A binder for this site on the bacterial Mut7-C RNAse domain-containing protein has to cover exposed leucine, methionine and aromatic side chains while accommodating the arginines around them. Burying nonpolar surface is favorable, but burying a charge without a partner is costly. The structures and binding effects described here are model predictions, and experiments might show otherwise.

Target sequence: MQQKTTLSKSAQNPRFVADVHLGRLALYLRMLGFDTRYGNDFRDEELGADVIRQRRILLSRDRQLVQRAGPEVGYLVREQDPGKQLAEVCARFDLKGRARPFSLCLRCNRLVVAVDKKDIEARLEPDTRKRFHRFFMCTKCGRIYWAGSHYERMKRFIERYL

Starting binder, 67 residues in three helices: MISLLKSEKTLNMAVMIIALYLDFGPEELKEELEKFRKETGLDKKFKSFEEFLEFAKKVLDEFIKEN

Predicted structure:
């Protein structure tokens, strides 16, 4: 359980893997910019591999799975409500000062990159195309994000739970 | 039902606003969600906010299952 060399480098910005029951929590952690692997069909063996091979903190409500992972890399999420789960995890791992809201693709768990507006204009709704100038795109799935009023409102809202 | 969201941008925005509304603050975010519905035409696809919410819950569930 004590192979922490790569995790020590990652412990300055922790990385997670969430079990099948924590999909909402994983979504919110990604919204805050924390690398969180999640798969609805992940098996216990795949979760264990993520902890060992990728040096990730396991988030789960399964006591036996957490006990198997051990106290340094396994965390038993106690709250049932996703909003309270986010607050719980943020407090446990001191995430407030480390958040980078909207820096990750919510589906792909990959960093987003800045893109020139002209390269994506055909994919934008007319109001969005007219009102906004800075855009970001996931290099894997192509989802487009921008800094706008909806994102600013959502950012302020979710930051309350840090 | 995800087919009602015509662009990748609309899907991303839908997932974010819906999840936050359902889990954290329905009162504060209802106005924001209504603005999103009007901007995307989803207010014309559903007769009421309640019908939209049932659609929204399914969109969120499907998004999470795919990830």
């Amino acid at each position: 359980m004590q192979q922490k060399t790569t995790l020590s480098k990652s412990a300055q910005n922790p990385r997670f893997v969430a079990d099948v029951h924590l999909g909402r929590l994983a979504l919110y952690l990604r919204m805050l910019g924390f690398d969180t692997r999640y798969g609805n069909d992940f098996r216990d063996e795949e979760l264990g591999a993520d902890v060992i091979r990728q040096r990730r903190i396991l988030l789960s409500r399964d006591r036996q799975l957490v006990q198997r992972a051990g106290p340094e890399v396994g965390y038993l999420v106690r709250e049932q409500d996703p909003g309270k789960q986010l607050a719980e995890v943020c407090a446990r791992f001191d995430l407030k000062g480390r958040a980078r809201p909207f820096s990750l693709c919510l589906r792909c768990n990959r960093l987003v990159v800045a893109v020139d507006k002209k390269d994506i204009e055909a994919r934008l709704e007319p109001d969005t195309r007219k009102r906004f100038h800075r855009f970001f795109m996931c290099t894997k799935c192509g989802r487009i994000y921008w800094a706008g009023s909806h994102y600013e409102r959502m950012k302020r809202f979710i930051e309350r739970y840090l | 039902m995800i087919s009602l969201l015509k662009s990748e941008k609309t899907l991303n925005m839908a997932v974010m606003i819906i999840a936050l509304y359902l889990d954290f603050g329905p009162e504060e975010l209802k106005e924001e969600l209504e603005k999103f519905r009007k901007e995307t035409g989803l207010d014309k696809k559903f007769k009421s906010f309640e019908e939209f919410l049932e659609f929204a819950k399914k969109v969120l569930d499907e998004f999470i299952k795919e990830n």

All changes are in the binder. Each mutant is built on and compared with the reference, the best design up to that point.

## Mutant 1: K9N, L22E, P26S

Binder Lys9 rests on target Trp146, Leu22 grazes target Arg24, and Pro26 has no lasting contact. The mutant is predicted to be affinity-lowering. Glu22 forms a salt bridge with Arg24 and Ser26 hydrogen-bonds to target Tyr161, but Asn9 only brushes Trp146. The binder shifts, and its Met13 and Met16 leave target Tyr151 and Phe102, which may outweigh the polar gains.

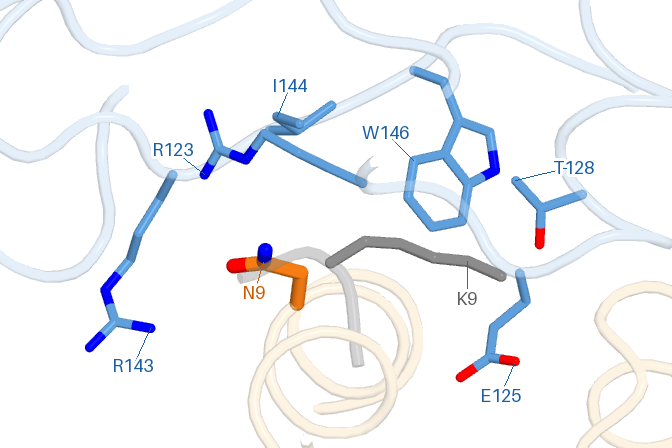
K9N near target Arg143, Ile144 and Trp146, with the old side chain gray, the new one orange and target residues blue. Here and below, any dashes link polar atoms that lie close in one sampled model; a bond that most other predictions lack is treated as absent in the text.

## Mutant 2: L22V, F24V, E39K

Beside binder Leu22, Phe24 lies against target Tyr28, Leu86, Phe157 and Tyr161, while Glu39 hydrogen-bonds to target His150. Predicted binding falls far below the reference, with no reliable placement. Valine probably cannot fill the aromatic ring's space, and lysine reverses a charge, but their effects cannot be separated.

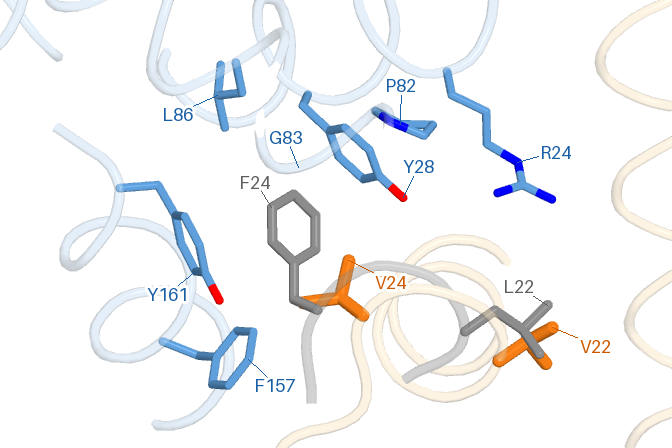
F24V and L22V overlaid on the reference pose, near target Arg24, Tyr28 and Phe157.

## Mutant 3: D23N, E28Q

Binder Asp23 pairs with target Arg24 and hydrogen-bonds to Tyr28; binder Glu28 pairs with target Arg160. The prediction flags a possible large affinity loss. No dependable binding mode emerges. The amides preserve shape but remove charge, suggesting that at least one salt bridge matters.

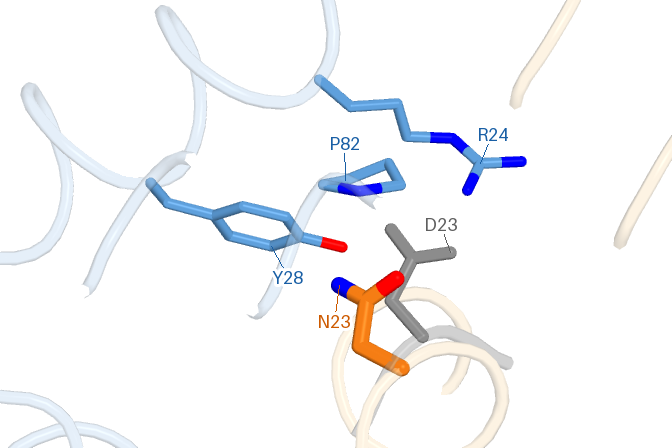
D23N overlaid on the reference pose, near target Arg24, Tyr28 and Pro82.

## Mutant 4: M13P, F36D, I64A

Binder Met13 and Phe36 both meet target His150, and Ile64 covers target Gly23, Arg24 and Tyr38. The mutant is computed to be strongly affinity-lowering, and its position is unresolved. Proline may disrupt helix 1, while aspartate and alanine both give up nonpolar surface.

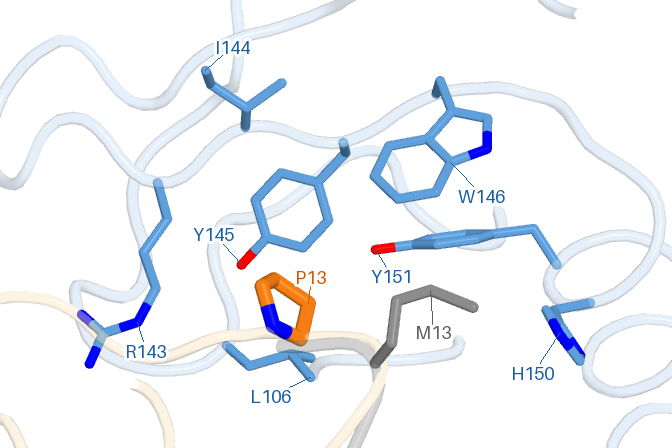
M13P overlaid on the reference pose, near target His150 and Tyr151.

## Mutant 5: E8D, I64L

Binder Glu8 lies against target Arg143, and Ile64 sits by target Arg24 and Tyr38. In predicted binding, this mutant greatly underperforms the reference and finds no settled pose. Both changes are conservative, so reach at position 8 or branching at position 64 may matter.

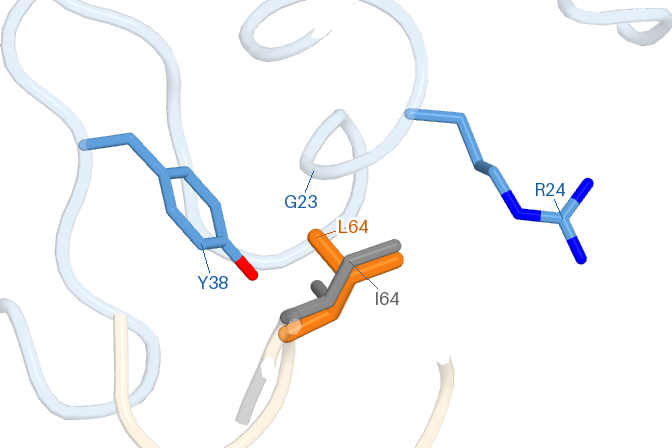
I64L overlaid on the reference pose, near target Gly23, Arg24 and Tyr38.

## Mutant 6: K9Q, K35D, K45I

Binder Lys9 contacts target Trp146, Lys35 sits near the like charge of target Arg153, and Lys45 is off the interface. The prediction flags a possible affinity gain. Gln9 lies against target Tyr145 and Trp146 and hydrogen-bonds to the Trp146 backbone. Asp35 only grazes target His150, and Ile45 stays clear. The hydrogen bond and relief of repulsion are both plausible causes. All three changes are carried forward.

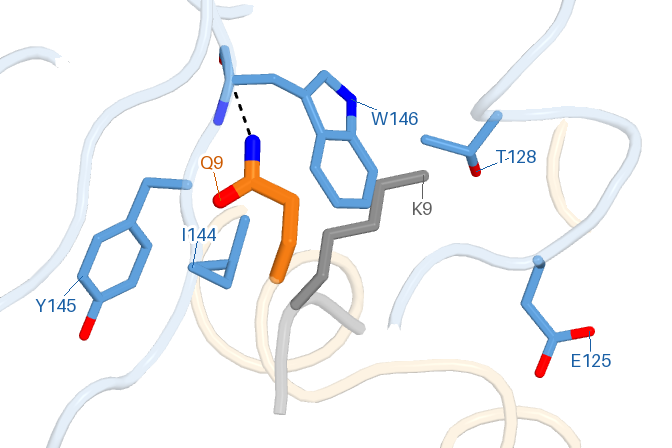
K9Q beside target Tyr145 and Trp146.

## Mutant 7: L22E, F63A

Binder Leu22 skims target Arg24, and Phe63 rests on target Leu106 and Arg107. The mutant is predicted to be strongly affinity-lowering and cannot be placed reliably. Removing the ring probably weakens the hold of helix 3, though Glu22 may contribute.

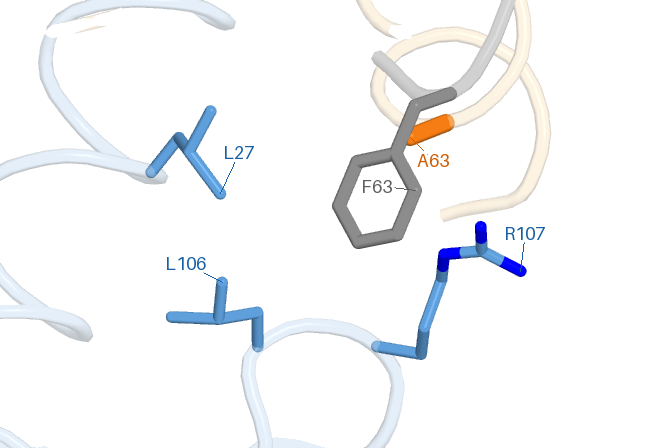
F63A near target Leu27, Leu106 and Arg107.

## Mutant 8: E8Y, A19Q, N67D

Binder Glu8 now forms a salt bridge with target Arg143, Ala19 sits against target Tyr28, and Asn67 lightly touches target Arg30, Tyr38 and Arg107. Modelled binding trails the reference by far. Gln19 hydrogen-bonds to target Arg24 and Asp67 pairs with Arg30, but Tyr8 has no stable partner and binder Val15 leaves target Leu27. The lost salt bridge or extra bulk at position 19 may be responsible.

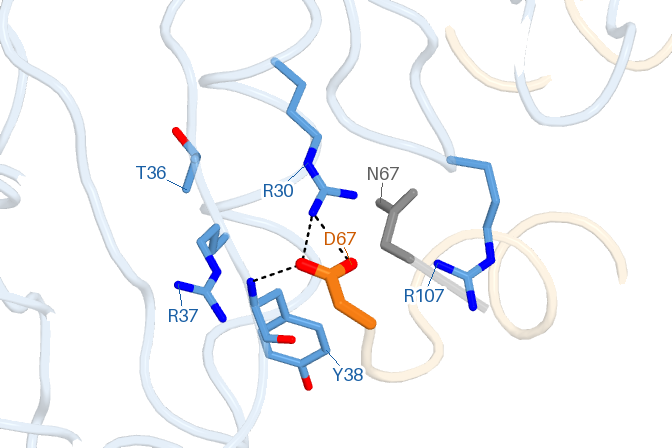
N67D near target Arg30 and Tyr38, with the old binder overlaid on the new pose.

## Mutant 9: N12L, L22A

Binder Asn12 lies on target Tyr145, and Leu22 is at the margin by target Arg24. A possible large affinity loss is predicted, with no trustworthy pose. Leucine may fit poorly where a small amide sat, or Leu22 may support the binder's fold; the contacts do not decide.

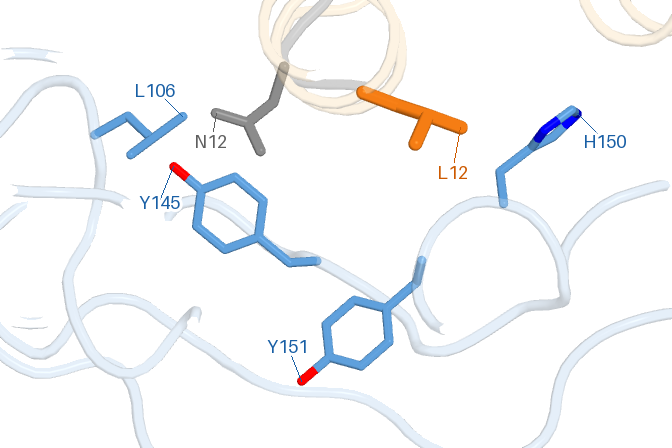
N12L overlaid on the reference pose, near target Leu106 and Tyr145.

## Mutant 10: D23H, E28K

Binder Asp23 and Glu28 pair with target Arg24 and Arg160, although Asp23 is also near target Asp81. The mutant is computed to be strongly affinity-lowering, without a well-defined complex. As in mutant 3, both acids are gone, consistent with a need for negative charge along this edge.

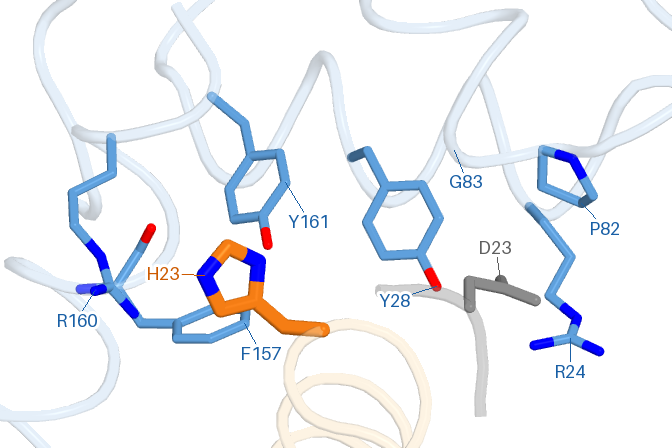
D23H overlaid on the reference pose, near target Arg24 and Tyr28.

## Mutant 11: E28Q, F63I

Binder Glu28 contacts target Phe157 and Arg160, and Phe63 covers target Leu106 and Arg107. Predicted binding greatly underperforms the reference. Ile63 retains those partners and adds target Leu27, but Gln28 loses the salt bridge. The binder shifts, breaking the hydrogen bond from its Gln9 to target Trp146. Either change might disturb the alignment.

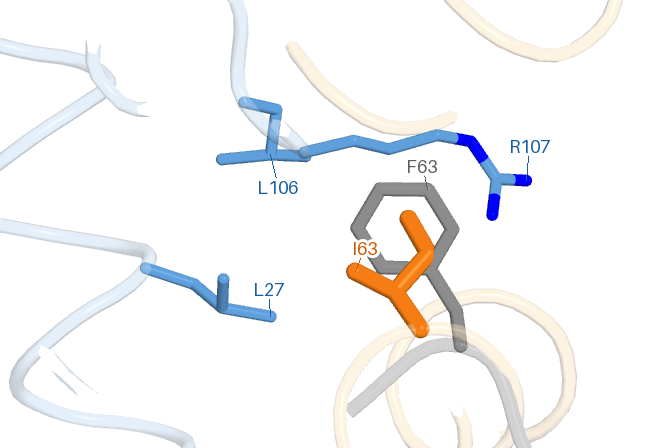
F63I near target Leu27, Leu106 and Arg107.

## Mutant 12: F24K, E28P, N67D

Binder Phe24 occupies the patch around target Tyr28 and Phe157, Glu28 pairs with target Arg160, and Asn67 is loosely held. The prediction flags a possible large affinity loss and leaves the placement uncertain. A charge among nonpolar groups and a proline in helix 2 are both likely liabilities.

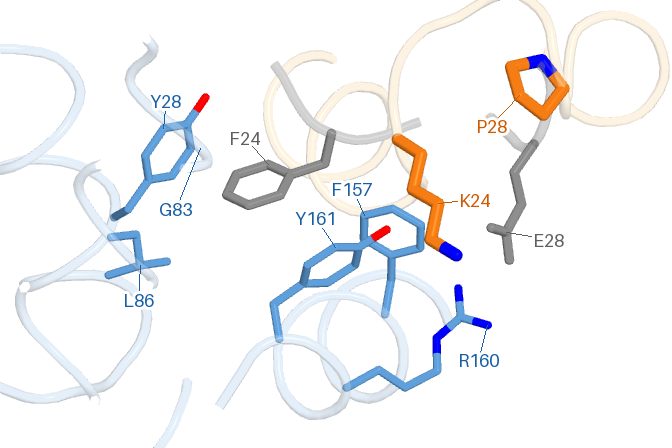
F24K and E28P overlaid on the reference pose, near target Tyr28, Phe157 and Arg160.

## Mutant 13: Q9S, I17L, L29F

Binder Gln9 bonds to the backbone of target Trp146, Ile17 touches target His150 and Met154, and Leu29 touches Met154 and Phe157. The mutant is predicted to be strongly affinity-lowering. Ser9 bonds to the backbone of target Ile144 instead. Leu17 and Phe29 both lose Met154, and binder Glu32 loses its hydrogen bond to His150, suggesting a poorer fit against this target helix.

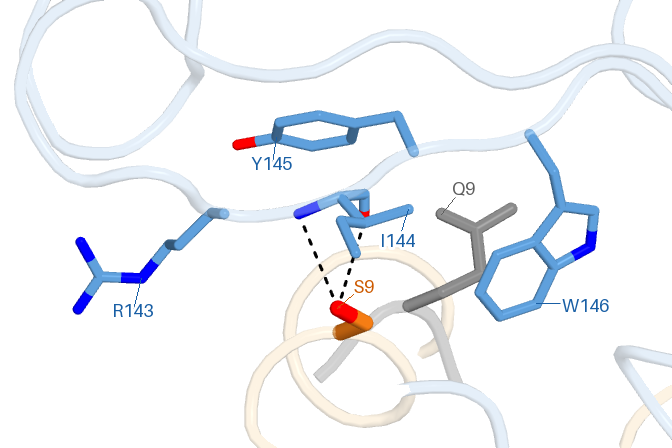
Q9S near target Ile144, Tyr145 and Trp146.

## Mutant 14: Q9N, N67V

Binder Gln9 engages target Tyr145 and Trp146, while Asn67 only brushes target Tyr38 and its surroundings. Predicted binding outperforms the reference. Asn9 preserves the contacts and backbone hydrogen bond, Val67 settles against target Tyr38 and Arg107, and binder Phe63 reaches target Leu27. Closer packing at the C-terminus is a plausible, though not isolated, cause. Both changes are retained.

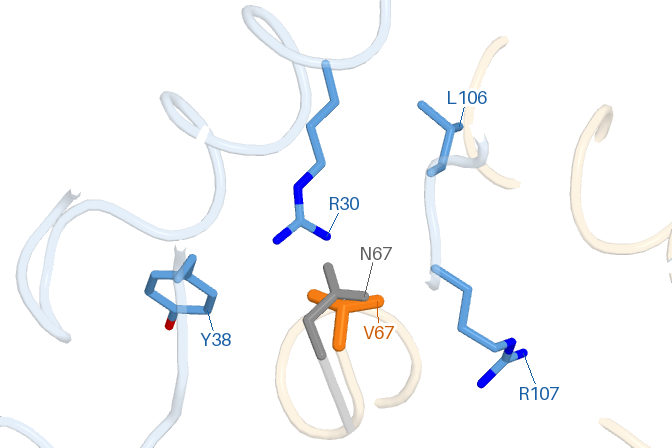
N67V near target Tyr38 and Arg107.

## Mutant 15: L20V, V67W

Binder Leu20 fits among target Tyr28, Phe157 and Ile158, and Val67 meets target Tyr38 and Arg107. A possible large affinity loss is predicted. Val20 touches target Met154 but loses Tyr28 and Ile158. Trp67 spreads onto target Ala26, Leu27 and Arg30, and the binder shifts. Extra surface at the terminus apparently cannot offset looser central packing, and may itself displace the binder.

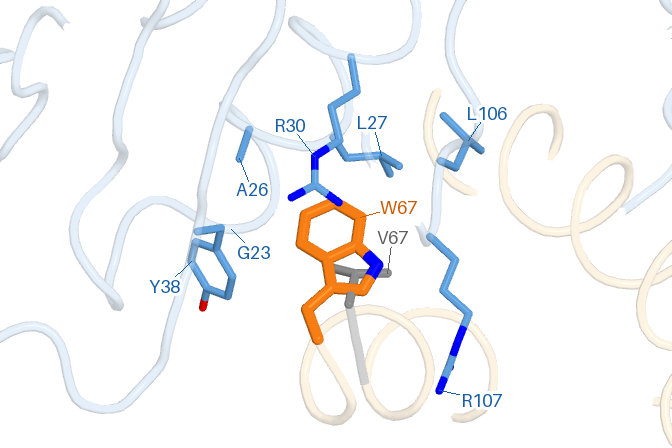
V67W near target Leu27, Arg30 and Tyr38.

## Mutant 16: A14L, P26S

Neither binder Ala14, in helix 1, nor Pro26, in the following loop, has a lasting target contact. The mutant is computed to be affinity-enhancing. Leu14 stays off the target and Ser26 just grazes target Phe157. Binder Asp35 gains a salt bridge with target Arg153, while Phe24 loses target Tyr28 and Leu86. The contacts offer no clear explanation, and the effect may come through the binder's fold. Both changes are retained. Asn9 and Ser26 also occurred in mutant 1, so their value may depend on the accompanying changes.

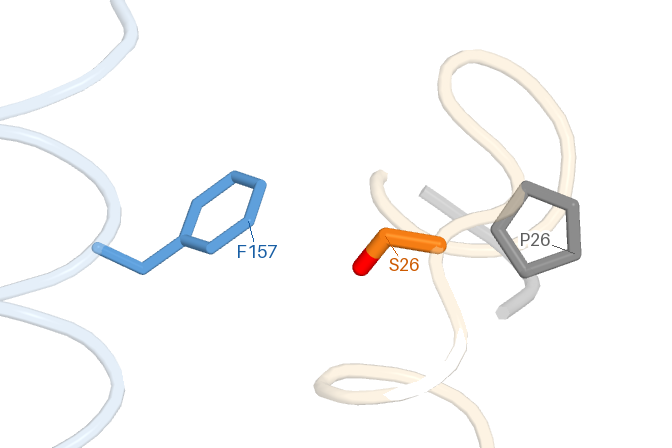
P26S near target Phe157.

## Mutant 17: L20Y, L60A

Binder Leu20 contacts target Tyr28, Phe157 and Ile158, and Leu60 lies on target Arg24. Modelled binding falls far short of the reference. Tyr20 reaches target Met31 and Met154 but loses Ile158, and Ala60 loses contact. Binder Asn12 and Val15 also leave their partners, so the larger ring may push helix 1 out of place, although the loss at position 60 could matter too.

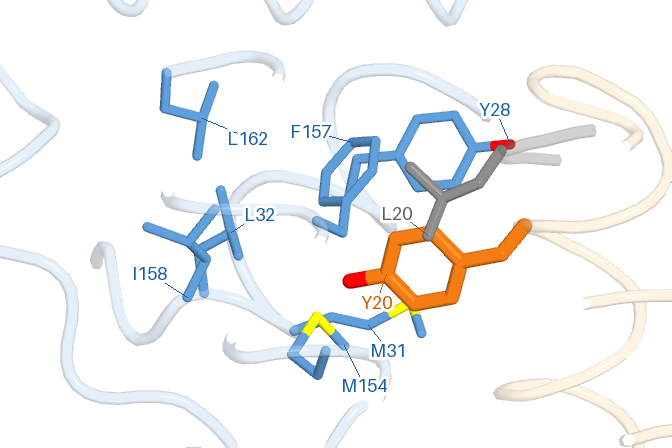
L20Y among target Tyr28, Met31, Met154, Phe157 and Ile158.

## Mutant 18: E32Q, I64D

Binder Glu32 hydrogen-bonds to target His150 and pairs with Arg153, while Ile64 covers target Gly23, Arg24 and Tyr38. The prediction flags a possible affinity loss. Gln32 still bonds to His150 but gives up the salt bridge. Asp64 forms one with Arg24 at the expense of its packing, an exchange that apparently does not cover the combined losses.

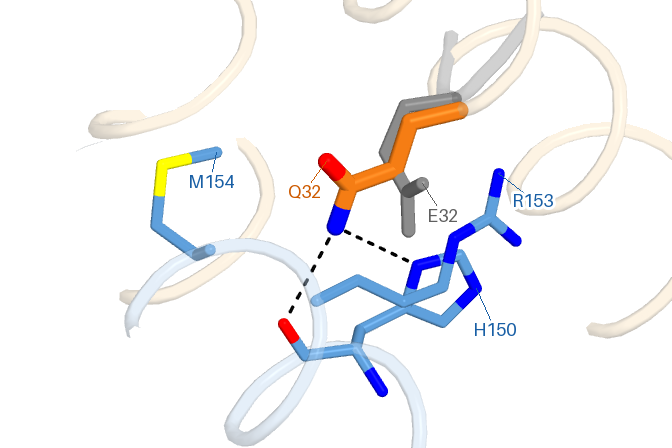
E32Q near target His150, Arg153 and Met154.

## Mutant 19: L22Y, I64R

Binder Leu22 grazes target Arg24, and Ile64 lies against that arginine and Tyr38. The mutant is predicted to be affinity-lowering. Tyr22 rests on Arg24, but Arg64 brings a like charge near it, and binder Leu60 and Phe63 lose target Arg24 and Leu27, respectively. Because mutants with either charge at position 64 fare worse, lost packing may matter more than the sign.

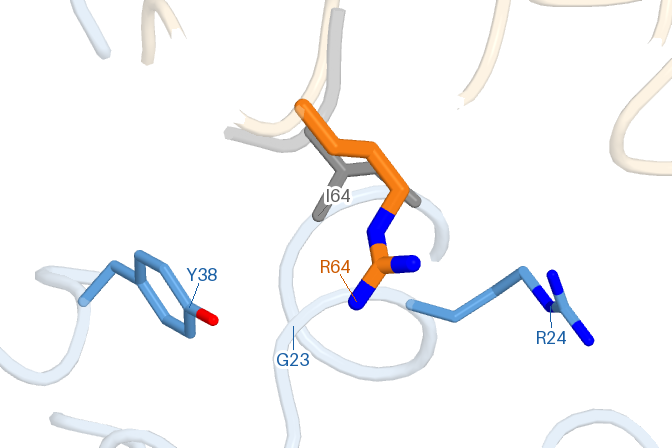
I64R near target Gly23, Arg24 and Tyr38.

## The resulting design

Mutant 16 is the best design overall. It differs from the start by K9N, A14L, P26S, K35D, K45I and N67V, and its predicted binding is far better, with a confidently modelled interface.

Final sequence: MISLLKSENTLNMLVMIIALYLDFGSEELKEELEDFRKETGLDKIFKSFEEFLEFAKKVLDEFIKEV

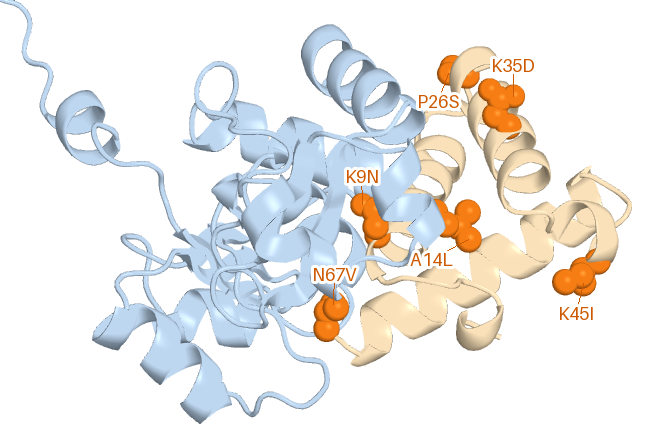
The final complex, with the target pale blue, the binder pale orange and side chains that differ from the start as orange spheres.

## What the target wants from a binder

Changes were always made in groups, so preferences at single positions are inferences. The predictions favor a closely fitted nonpolar center: binder Met13, Met16, Ile17, Leu20 and Leu29 against target Met31, Leu106, Met154, Phe157 and Ile158, with small Ala19 against target Tyr28 and an aromatic ring at position 24. On helix 3 and the terminus, they favor Leu60, Phe63, Ile64 and a compact valine at 67, covering target Arg24, Leu27, Tyr38 and Arg107.

Around this center, they favor acids facing the target's arginines: binder Glu8 toward Arg143 and Arg107, Asp23 toward Arg24, Glu32 and Asp35 toward Arg153, and Glu66 toward Arg107. Binder Glu28 also appears worth keeping, although its salt bridge to target Arg160 comes and goes. An amide at position 9 suits the backbone of target Trp146, and binder Glu32 and Glu39 supply hydrogen bonds to target His150.

The predictions disfavor removing these acids, placing proline within the helices, resizing Leu20, and putting charge at positions 24 or 64. Every mutant that replaces binder Leu22 also fares worse, despite its slight contact. New salt bridges or larger side chains are not expected to help when they cost existing packing.